The target is a DUF3887 domain-containing protein from Sphingobacteriaceae. Its binding site is a mostly helical surface, bordered by a loop near the N-terminus, and the binder is a nanobody. All structures and outcomes here are predictions from models, with no experiment behind them.

Target sequence: MKNFPRNAFKTFVLVLFTCILGNTASAQTAPAKAPASVVGVTSIIDKFFKSYENDGTSKAVIEIFKTNPLVDPSSLTKLIAKIDTTRGYIGPYVGKELLVQRKATNSLVLYSYLAKHQNQPIRFTFMFYKAKNDWAIYRLYFDDQIDNELEESAKVTGKP

Starting nanobody, numbered sequentially rather than by an antibody scheme: EVQLVESGGGLVQAGGSLRLSCAASGFTFRGRSTTWYRQAPGKEREWVAAILSSGSTLYADSVKGRFTISRDNSKNTVYLQMNSLKPEDTAVYYCNVILYDRRGLLREYWGQGTQVTVSS

Folding the sequences together gives this model.
Amino acid sequence: MKNFPRNAFKTFVLVLFTCILGNTASAQTAPAKAPASVVGVTSIIDKFFKSYENDGTSKAVIEIFKTNPLVDPSSLTKLIAKIDTTRGYIGPYVGKELLVQRKATNSLVLYSYLAKHQNQPIRFTFMFYKAKNDWAIYRLYFDDQIDNELEESAKVTGKP
Amino acid sequence: EVQLVESGGGLVQAGGSLRLSCAASGFTFRGRSTTWYRQAPGKEREWVAAILSSGSTLYADSVKGRFTISRDNSKNTVYLQMNSLKPEDTAVYYCNVILYDRRGLLREYWGQGTQVTVSS
Repeated sequence: MKNFPRNAFKTFVLVLFTCILGNTASAQTAPAKAPASVVGVTSIIDKFFKSYENDGTSKAVIEIFKTNPLVDPSSLTKLIAKIDTTRGYIGPYVGKELLVQRKATNSLVLYSYLAKHQNQPIRFTFMFYKAKNDWAIYRLYFDDQIDNELEESAKVTGKP
Repeated sequence: EVQLVESGGGLVQAGGSLRLSCAASGFTFRGRSTTWYRQAPGKEREWVAAILSSGSTLYADSVKGRFTISRDNSKNTVYLQMNSLKPEDTAVYYCNVILYDRRGLLREYWGQGTQVTVSS
């Protein structure tokens, strides 16, 4: 869906009509600690980005999807190819920042990260599903739409 | 200009082997993911195998253990070794990469395909 350079690439899958901002992860309050059902998710994401930096895109993507046997290998291969092609333009990964944290229930959660690269950022979005006791990656995609969303939000707040 | 050219297809009896080649010009396979697909008449294109940027390989269940994808960076070529061929492997085989085009858009690039026919 998401494409770089910025001109008109569509993300791998999907349109985010609104970048859902993490209203509960915002400035007023982080809860004293996350509910037990979401604690492991950030560890899984941290492991993904460590592998993304140190071991490469292929290993990071394959490893995070090991818990989801329903994932189509064609989709994994396309995701990996798109990310690697993009990295060739935007430079090496240098860190991440949480953008958005949302939950539909305690069993379906979404996290979006700004993945900083030397020349340009991209956004990674992770959705996790917990059927019983363990989190599995449900969806992973990346996109370049955050600057368009910032521009749109500036228009709303600045309407004369 | 980016081009992919598949070759090595042909007619073979069940149980036989073929090696397909995908030669690239306008870019290099080194450090990139490359995928083989196949399409039988009247069917949708089916993912077969991939060699990832790392060199790791993935296979569809229907071909695992029988097919091997490999990359030779010195010849800028990706191969699909197909052993123990079955009539259901009959299809046109395509190689595929994802690159930025000259306008800076991510695009899938496909070769013309090579026909594999497996007779019973």

At the start, binder CDR3 lies along the target helix running from Lys78 to Tyr89. CDR2 meets target Ser58, Thr77, Ile80 and Asp84, CDR1 touches target Ala81, and framework Tyr37 and Trp47 reach target Ser74.

The first variant, Ile98→Tyr + Tyr100→Phe in CDR3, ranks far worse than the start. Binder Ile98 originally rests against target Lys78, Ala81 and Lys82, while Tyr100 hydrogen-bonds to target Thr86. Phenylalanine lacks the hydroxyl for that bond, but the variant cannot be placed reliably and neither replacement can be singled out. The start remains the working design.

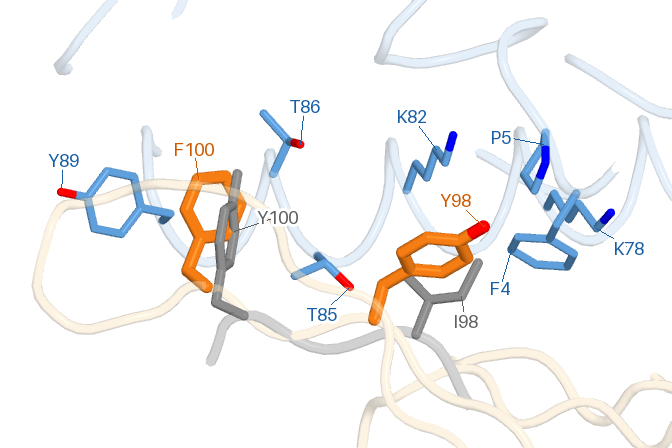
Ile98→Tyr + Tyr100→Phe, with old side chains gray, new ones orange, and target residues including Lys78, Lys82, Thr86 and Tyr89 blue. Throughout, dashed lines are the polar contacts of just the one model drawn; the text follows the consensus of the predictions, so the two can differ.

With Ser53→Ala + Ile98→Tyr, predicted binding is stronger. In CDR2, Ala53 gives up serine's hydrogen bonds to target Ser58 and Asp84 and simply sits against Asp84. Tyr98 keeps the backbone hydrogen bond to target Thr85 and lies across Ala81, Lys82 and Thr85, while binder Glu108 loses its salt bridge to target Lys78. Better packing may outweigh the lost polar contacts, though the share of each replacement is unknown. Both enter the working design.

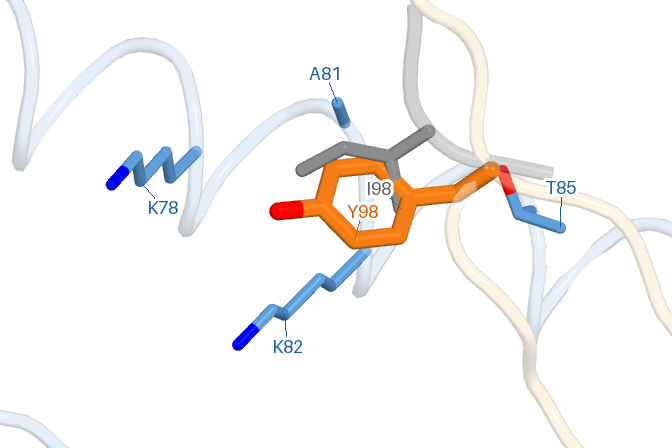
Ile98→Tyr beside target Lys78, Ala81, Lys82 and Thr85.

Tyr100→Glu is predicted to be strongly deleterious. The tyrosine lies against target Thr85, Thr86 and Tyr89, whereas the glutamate variant has no dependable pose. A flexible, charged side chain is probably a poor substitute for a broad ring on this uncharged patch.

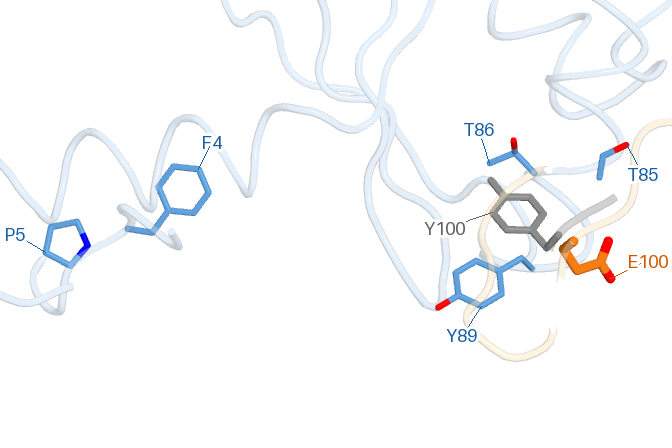
Tyr100→Glu with target Thr85, Thr86 and Tyr89.

Ser33→Thr + Leu106→Tyr is far inferior by the score. In the working design, CDR1 Ser33 sits against target Ala81, and CDR3 Leu106 against target Lys82 and Thr85. Both replacements add bulk where the binder already meets the helix, so crowding is plausible, but there is no trustworthy pose in which to check it.

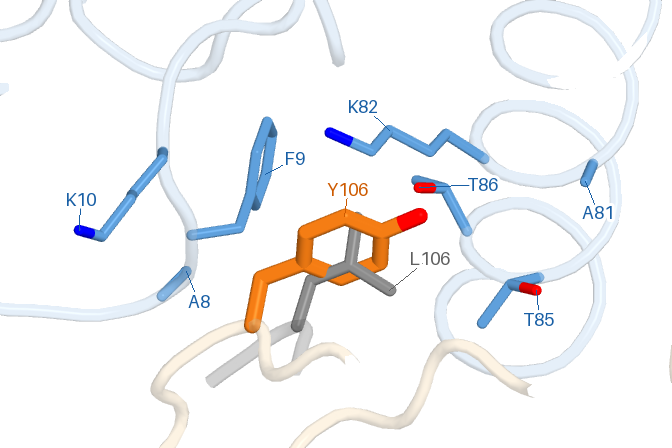
Leu106→Tyr with target residues including Phe9, Lys82 and Thr85.

The CDR2 replacement Ser56→Asp ranks better. Ser56 has no consistent partner, whereas Asp56 hydrogen-bonds to target Ser58. The carboxylate reaches farther than serine's hydroxyl and is a good acceptor, which likely explains the gain. The working design takes on Asp56.

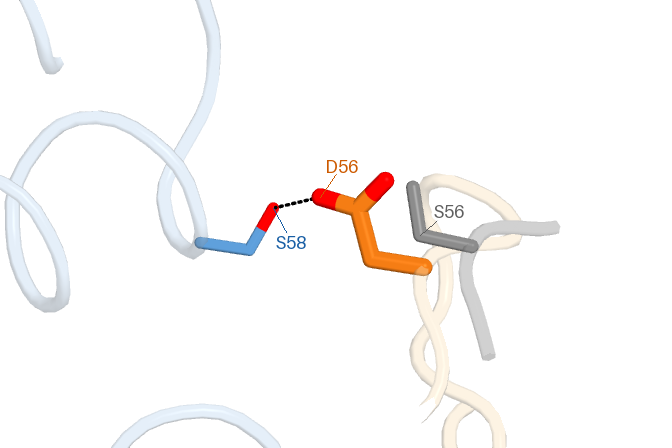
Ser56→Asp beside target Ser58.

Ser33→Gly + Tyr59→Leu makes predicted binding much weaker. Gly33 loses the contact with target Ala81, and CDR2 position 59 makes no lasting target contact with either side chain. The cost could come from the lost packing, a more flexible CDR1, or a structural role of Tyr59 within the nanobody.

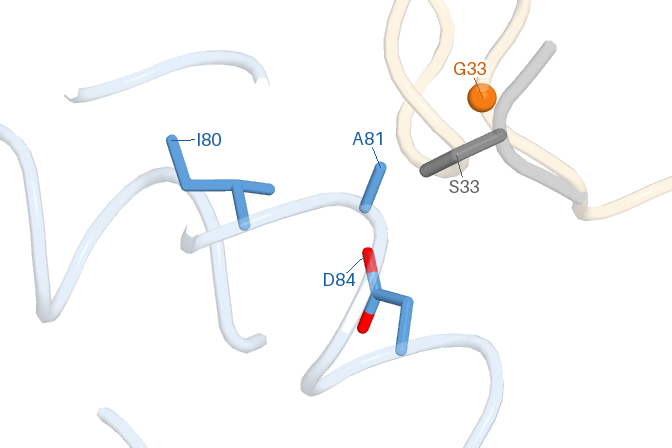
Ser33→Gly with target Ile80, Ala81 and Asp84.

In CDR3, Leu105→Asp + Leu106→Tyr ranks far worse. Leu105 has no persistent contact in the working design, while Leu106 leans on target Lys82 and Thr85. The variant's placement is too uncertain to read. Both variants containing Tyr106 fare badly, which suggests that leucine fits this spot better, although each carries a second change.

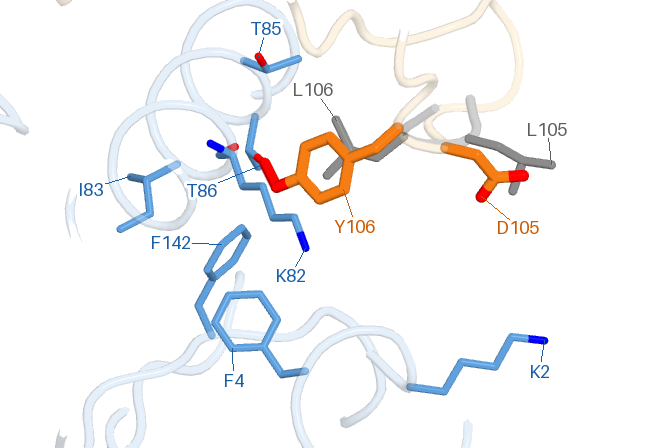
Leu105→Asp + Leu106→Tyr with target residues including Phe4, Lys82 and Thr85.

For Tyr100→Trp + Leu105→Glu, predicted binding is much weaker. Trp100 still covers target Thr85, Thr86 and Tyr89, but its hydrogen bond goes to the backbone of Thr85 in place of tyrosine's bond to Thr86. Glu105, like the leucine, finds no regular partner. The larger ring, the shifted bond or the added charge could be responsible.

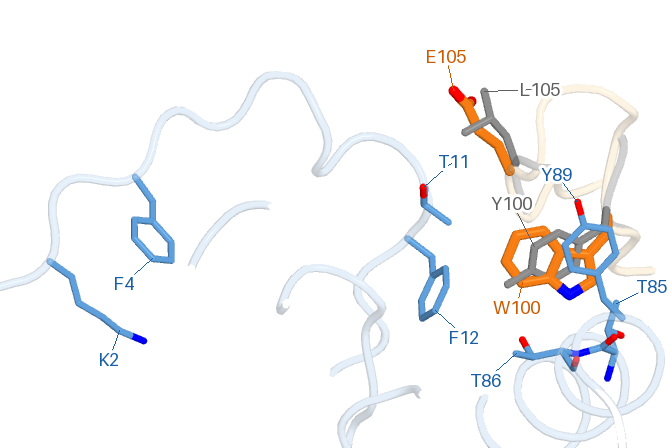
Tyr100→Trp + Leu105→Glu with target residues including Thr85, Thr86 and Tyr89.

On its own, Tyr100→Phe is predicted to be deleterious. The ring stays against target Thr85, Thr86 and Tyr89, and the hydrogen bond to Thr86 disappears. Since the side chains differ only by a hydroxyl, this is good evidence that the bond contributes something beyond the ring's packing.

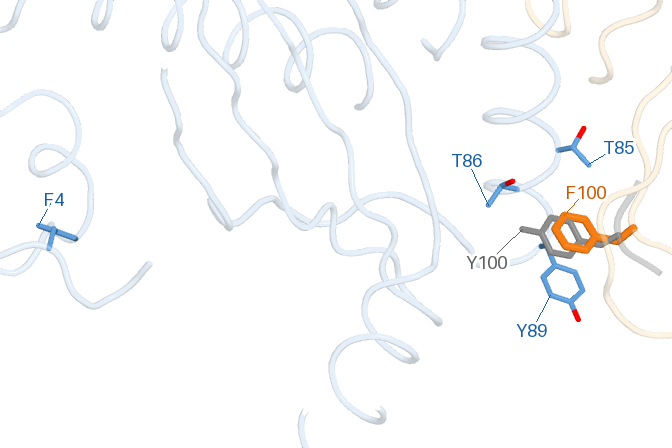
Tyr100→Phe with target Phe4, Thr85, Thr86 and Tyr89.

Ser54→Thr, in CDR2, is inferior by the score. Binder Ser54 hydrogen-bonds to target Ser58, but Thr54 only grazes it. Threonine also has a hydroxyl, so its extra methyl probably disturbs the geometry that the bond needs.

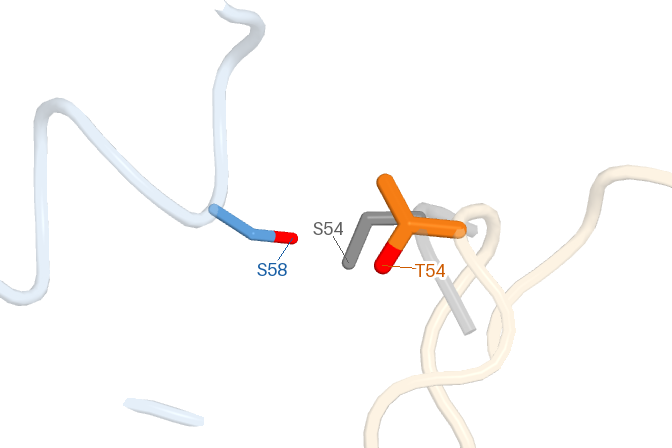
Ser54→Thr beside target Ser58.

The variant Tyr98→Ile + Tyr100→Arg ranks far worse, and the nanobody adopts a different pose. The two tyrosines normally cover the target helix from Ala81 to Tyr89. Now Ile98 meets target Ile62 and Pro73, while Arg100 rests on target Pro69 and hydrogen-bonds to the backbone of Asn68 and Val71. Isoleucine is compatible with the original pose in the starting design, so replacing Tyr100 is the likelier cause of the shift.

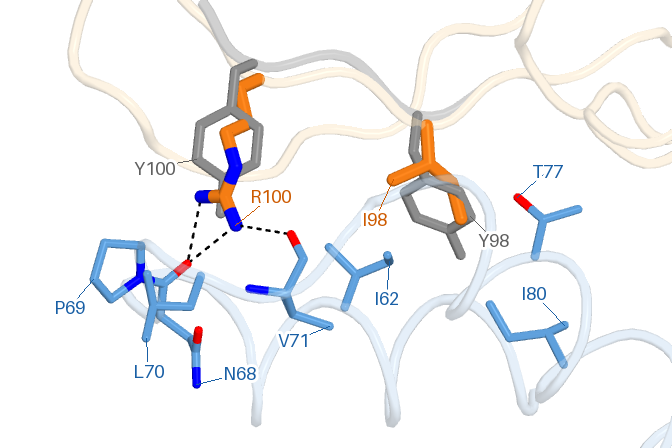
Tyr98→Ile + Tyr100→Arg, with the old binder laid onto the variant's pose, near target Ile62, Asn68, Pro69 and Val71.

Ala53→His + Leu58→His, both in CDR2, is predicted to be highly deleterious. Ala53 sits against target Asp84, and binder Leu58 only brushes target Pro73 and Thr77. No convincing pose emerges with the histidines. An imidazole may be too large for the space alanine occupies, but the two effects cannot be separated.

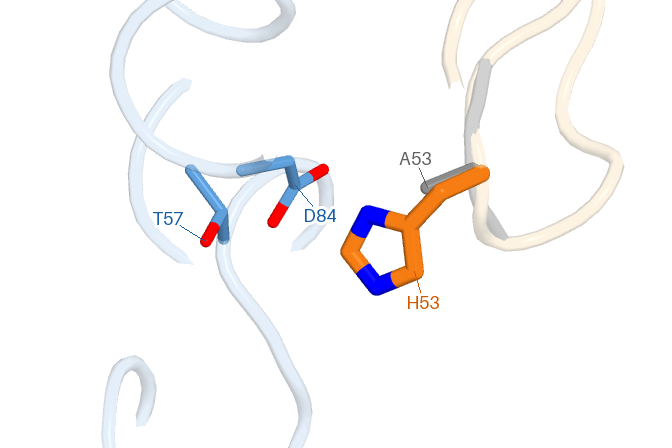
Ala53→His, with the variant laid onto the earlier design's pose, near target Thr57 and Asp84.

Leu58→Tyr + Leu99→Ala is superior by the score. Where leucine makes only glancing contact, binder Tyr58 lies against target Pro73, Ser74 and Thr77. CDR3 position 99 skims target Thr85 both before and after. Elsewhere, binder Leu52 gains contact with target Thr77, binder Trp47 loses target Pro73 and Thr77, and Tyr98 loses its backbone bond to target Thr85. Aromatic rings pack well on proline, which offers a plausible explanation, though Ala99 may also contribute. Both replacements join the working design.

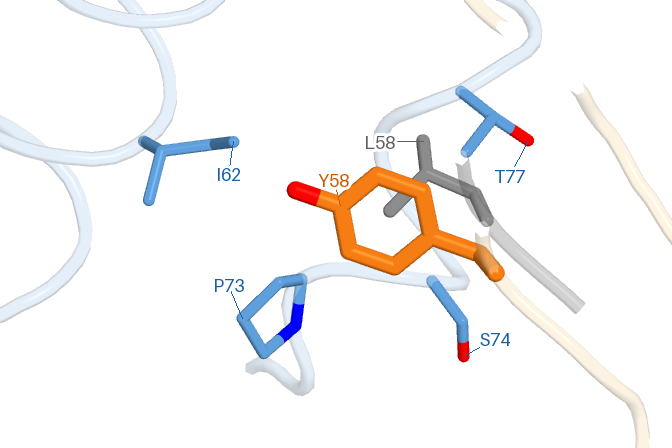
Leu58→Tyr with target Ile62, Pro73, Ser74 and Thr77.

Ala50→Tyr + Tyr100→Asn gives much weaker predicted binding. CDR2 Ala50 already touches target Thr77, so a tyrosine may not have room, and asparagine removes the ring that covers target Thr85, Thr86 and Tyr89. Without a reliable pose, both explanations remain inferences.

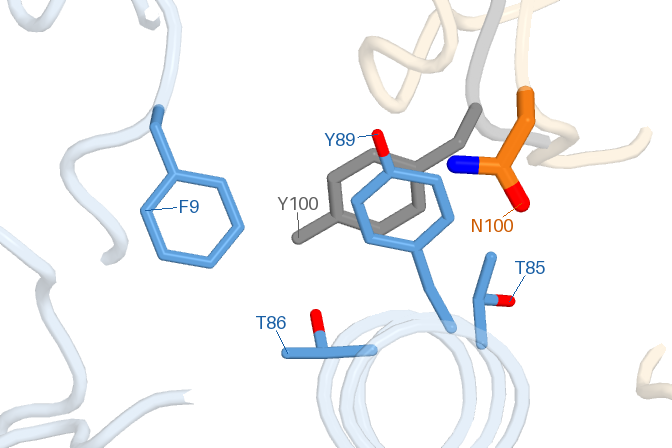
Tyr100→Asn, with the variant laid onto the earlier design's pose, near target Phe9, Thr85, Thr86 and Tyr89.

The CDR3 pair Tyr100→Phe + Arg103→Tyr ranks worse. Phe100 again keeps the packing and loses the bond to target Thr86. Arg103 has marginal contact with target Asn3, and Tyr103 has no consistent contact at all. The missing hydroxyl may be enough to account for the result.

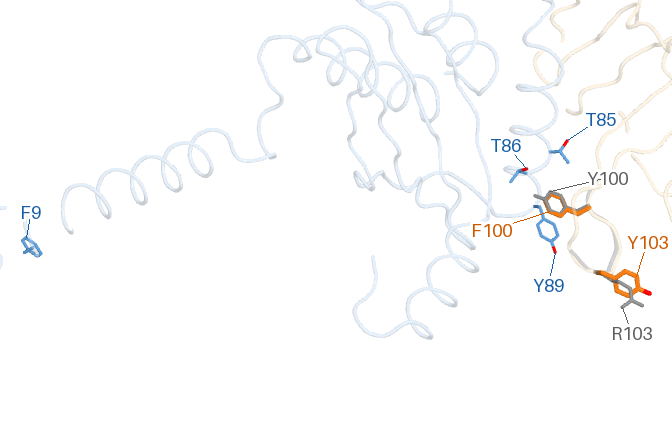
Tyr100→Phe + Arg103→Tyr with target Phe9, Thr85, Thr86 and Tyr89.

Gly31→Ala is predicted to be about neutral. This CDR1 position does not steadily engage the target with either residue, so the added methyl appears to have little to gain or disrupt. The working design keeps glycine.

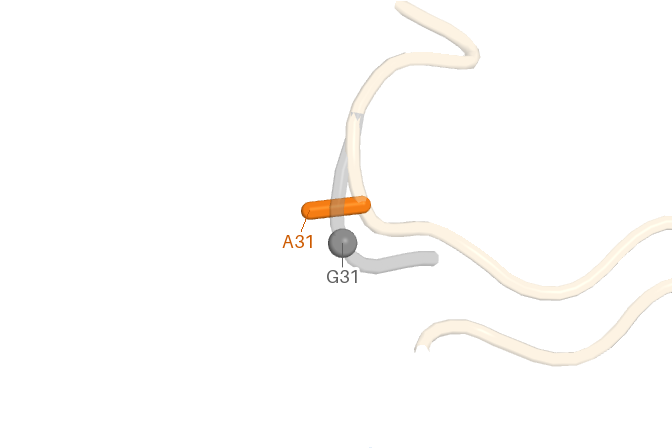
Gly31→Ala, with no target residue close enough to be drawn.

With Gly31→Ala + Tyr100→Phe, predicted binding is weaker. Ala31 stays clear of the target, and Phe100 covers target Thr85, Thr86 and Tyr89 without the hydrogen bond. Because Ala31 alone changes little, the loss most likely comes from position 100.

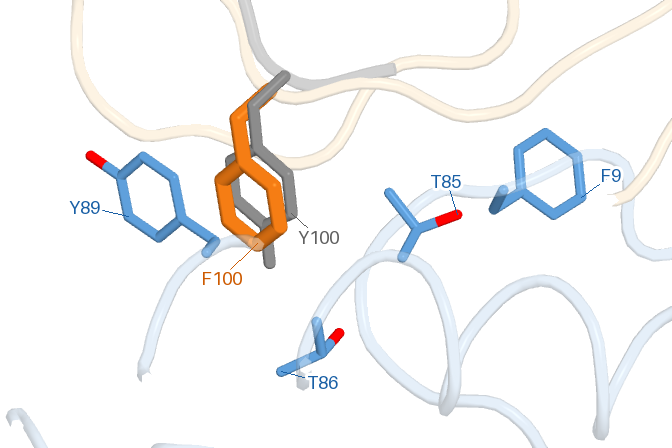
Tyr100→Phe beside target Phe9, Thr85, Thr86 and Tyr89.

The best design overall carries Ser53→Ala + Ser56→Asp + Leu58→Tyr + Ile98→Tyr + Leu99→Ala. It ranks far better than the start, and its interface is predicted with moderate confidence.

Final sequence: EVQLVESGGGLVQAGGSLRLSCAASGFTFRGRSTTWYRQAPGKEREWVAAILASGDTYYADSVKGRFTISRDNSKNTVYLQMNSLKPEDTAVYYCNVYAYDRRGLLREYWGQGTQVTVSS

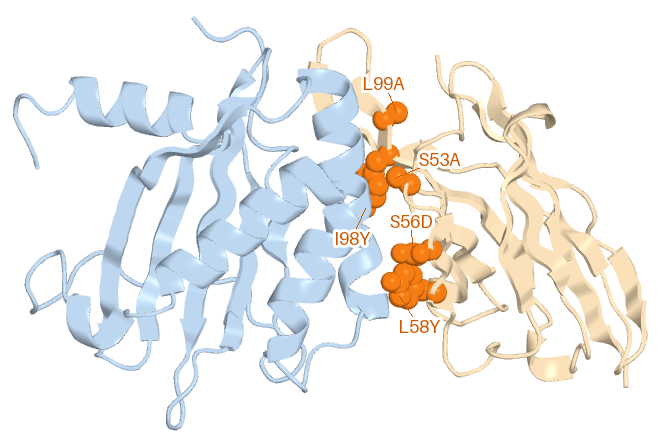
The whole final complex, with the target pale blue, the binder pale orange, and side chains that differ from the start as orange spheres.

Against this target, the predictions favor aromatic rings laid on the helical surface, with small residues at the close approaches. The clearest preference is for tyrosine at binder position 100, whose ring covers target Thr85, Thr86 and Tyr89 and whose hydroxyl bonds to Thr86. Every variant that replaces it ranks worse. Binder Tyr98 covers target Lys78, Ala81, Lys82 and Thr85, and binder Tyr58 covers target Pro73, Ser74 and Thr77, although each gain comes together with an alanine, at 53 and 99 respectively.

Near target Ser58, the predictions favor short polar side chains: serine over threonine at binder position 54, and aspartate at 56, though the Asp56 bond is not among the final design's contacts. They also favor keeping binder Ser33, Ala50, Ala53 and Leu106, on the less direct evidence of paired replacements. The changes to avoid are added bulk at those positions, possibly glycine at 33, and above all the loss of either the ring or the hydroxyl of Tyr100.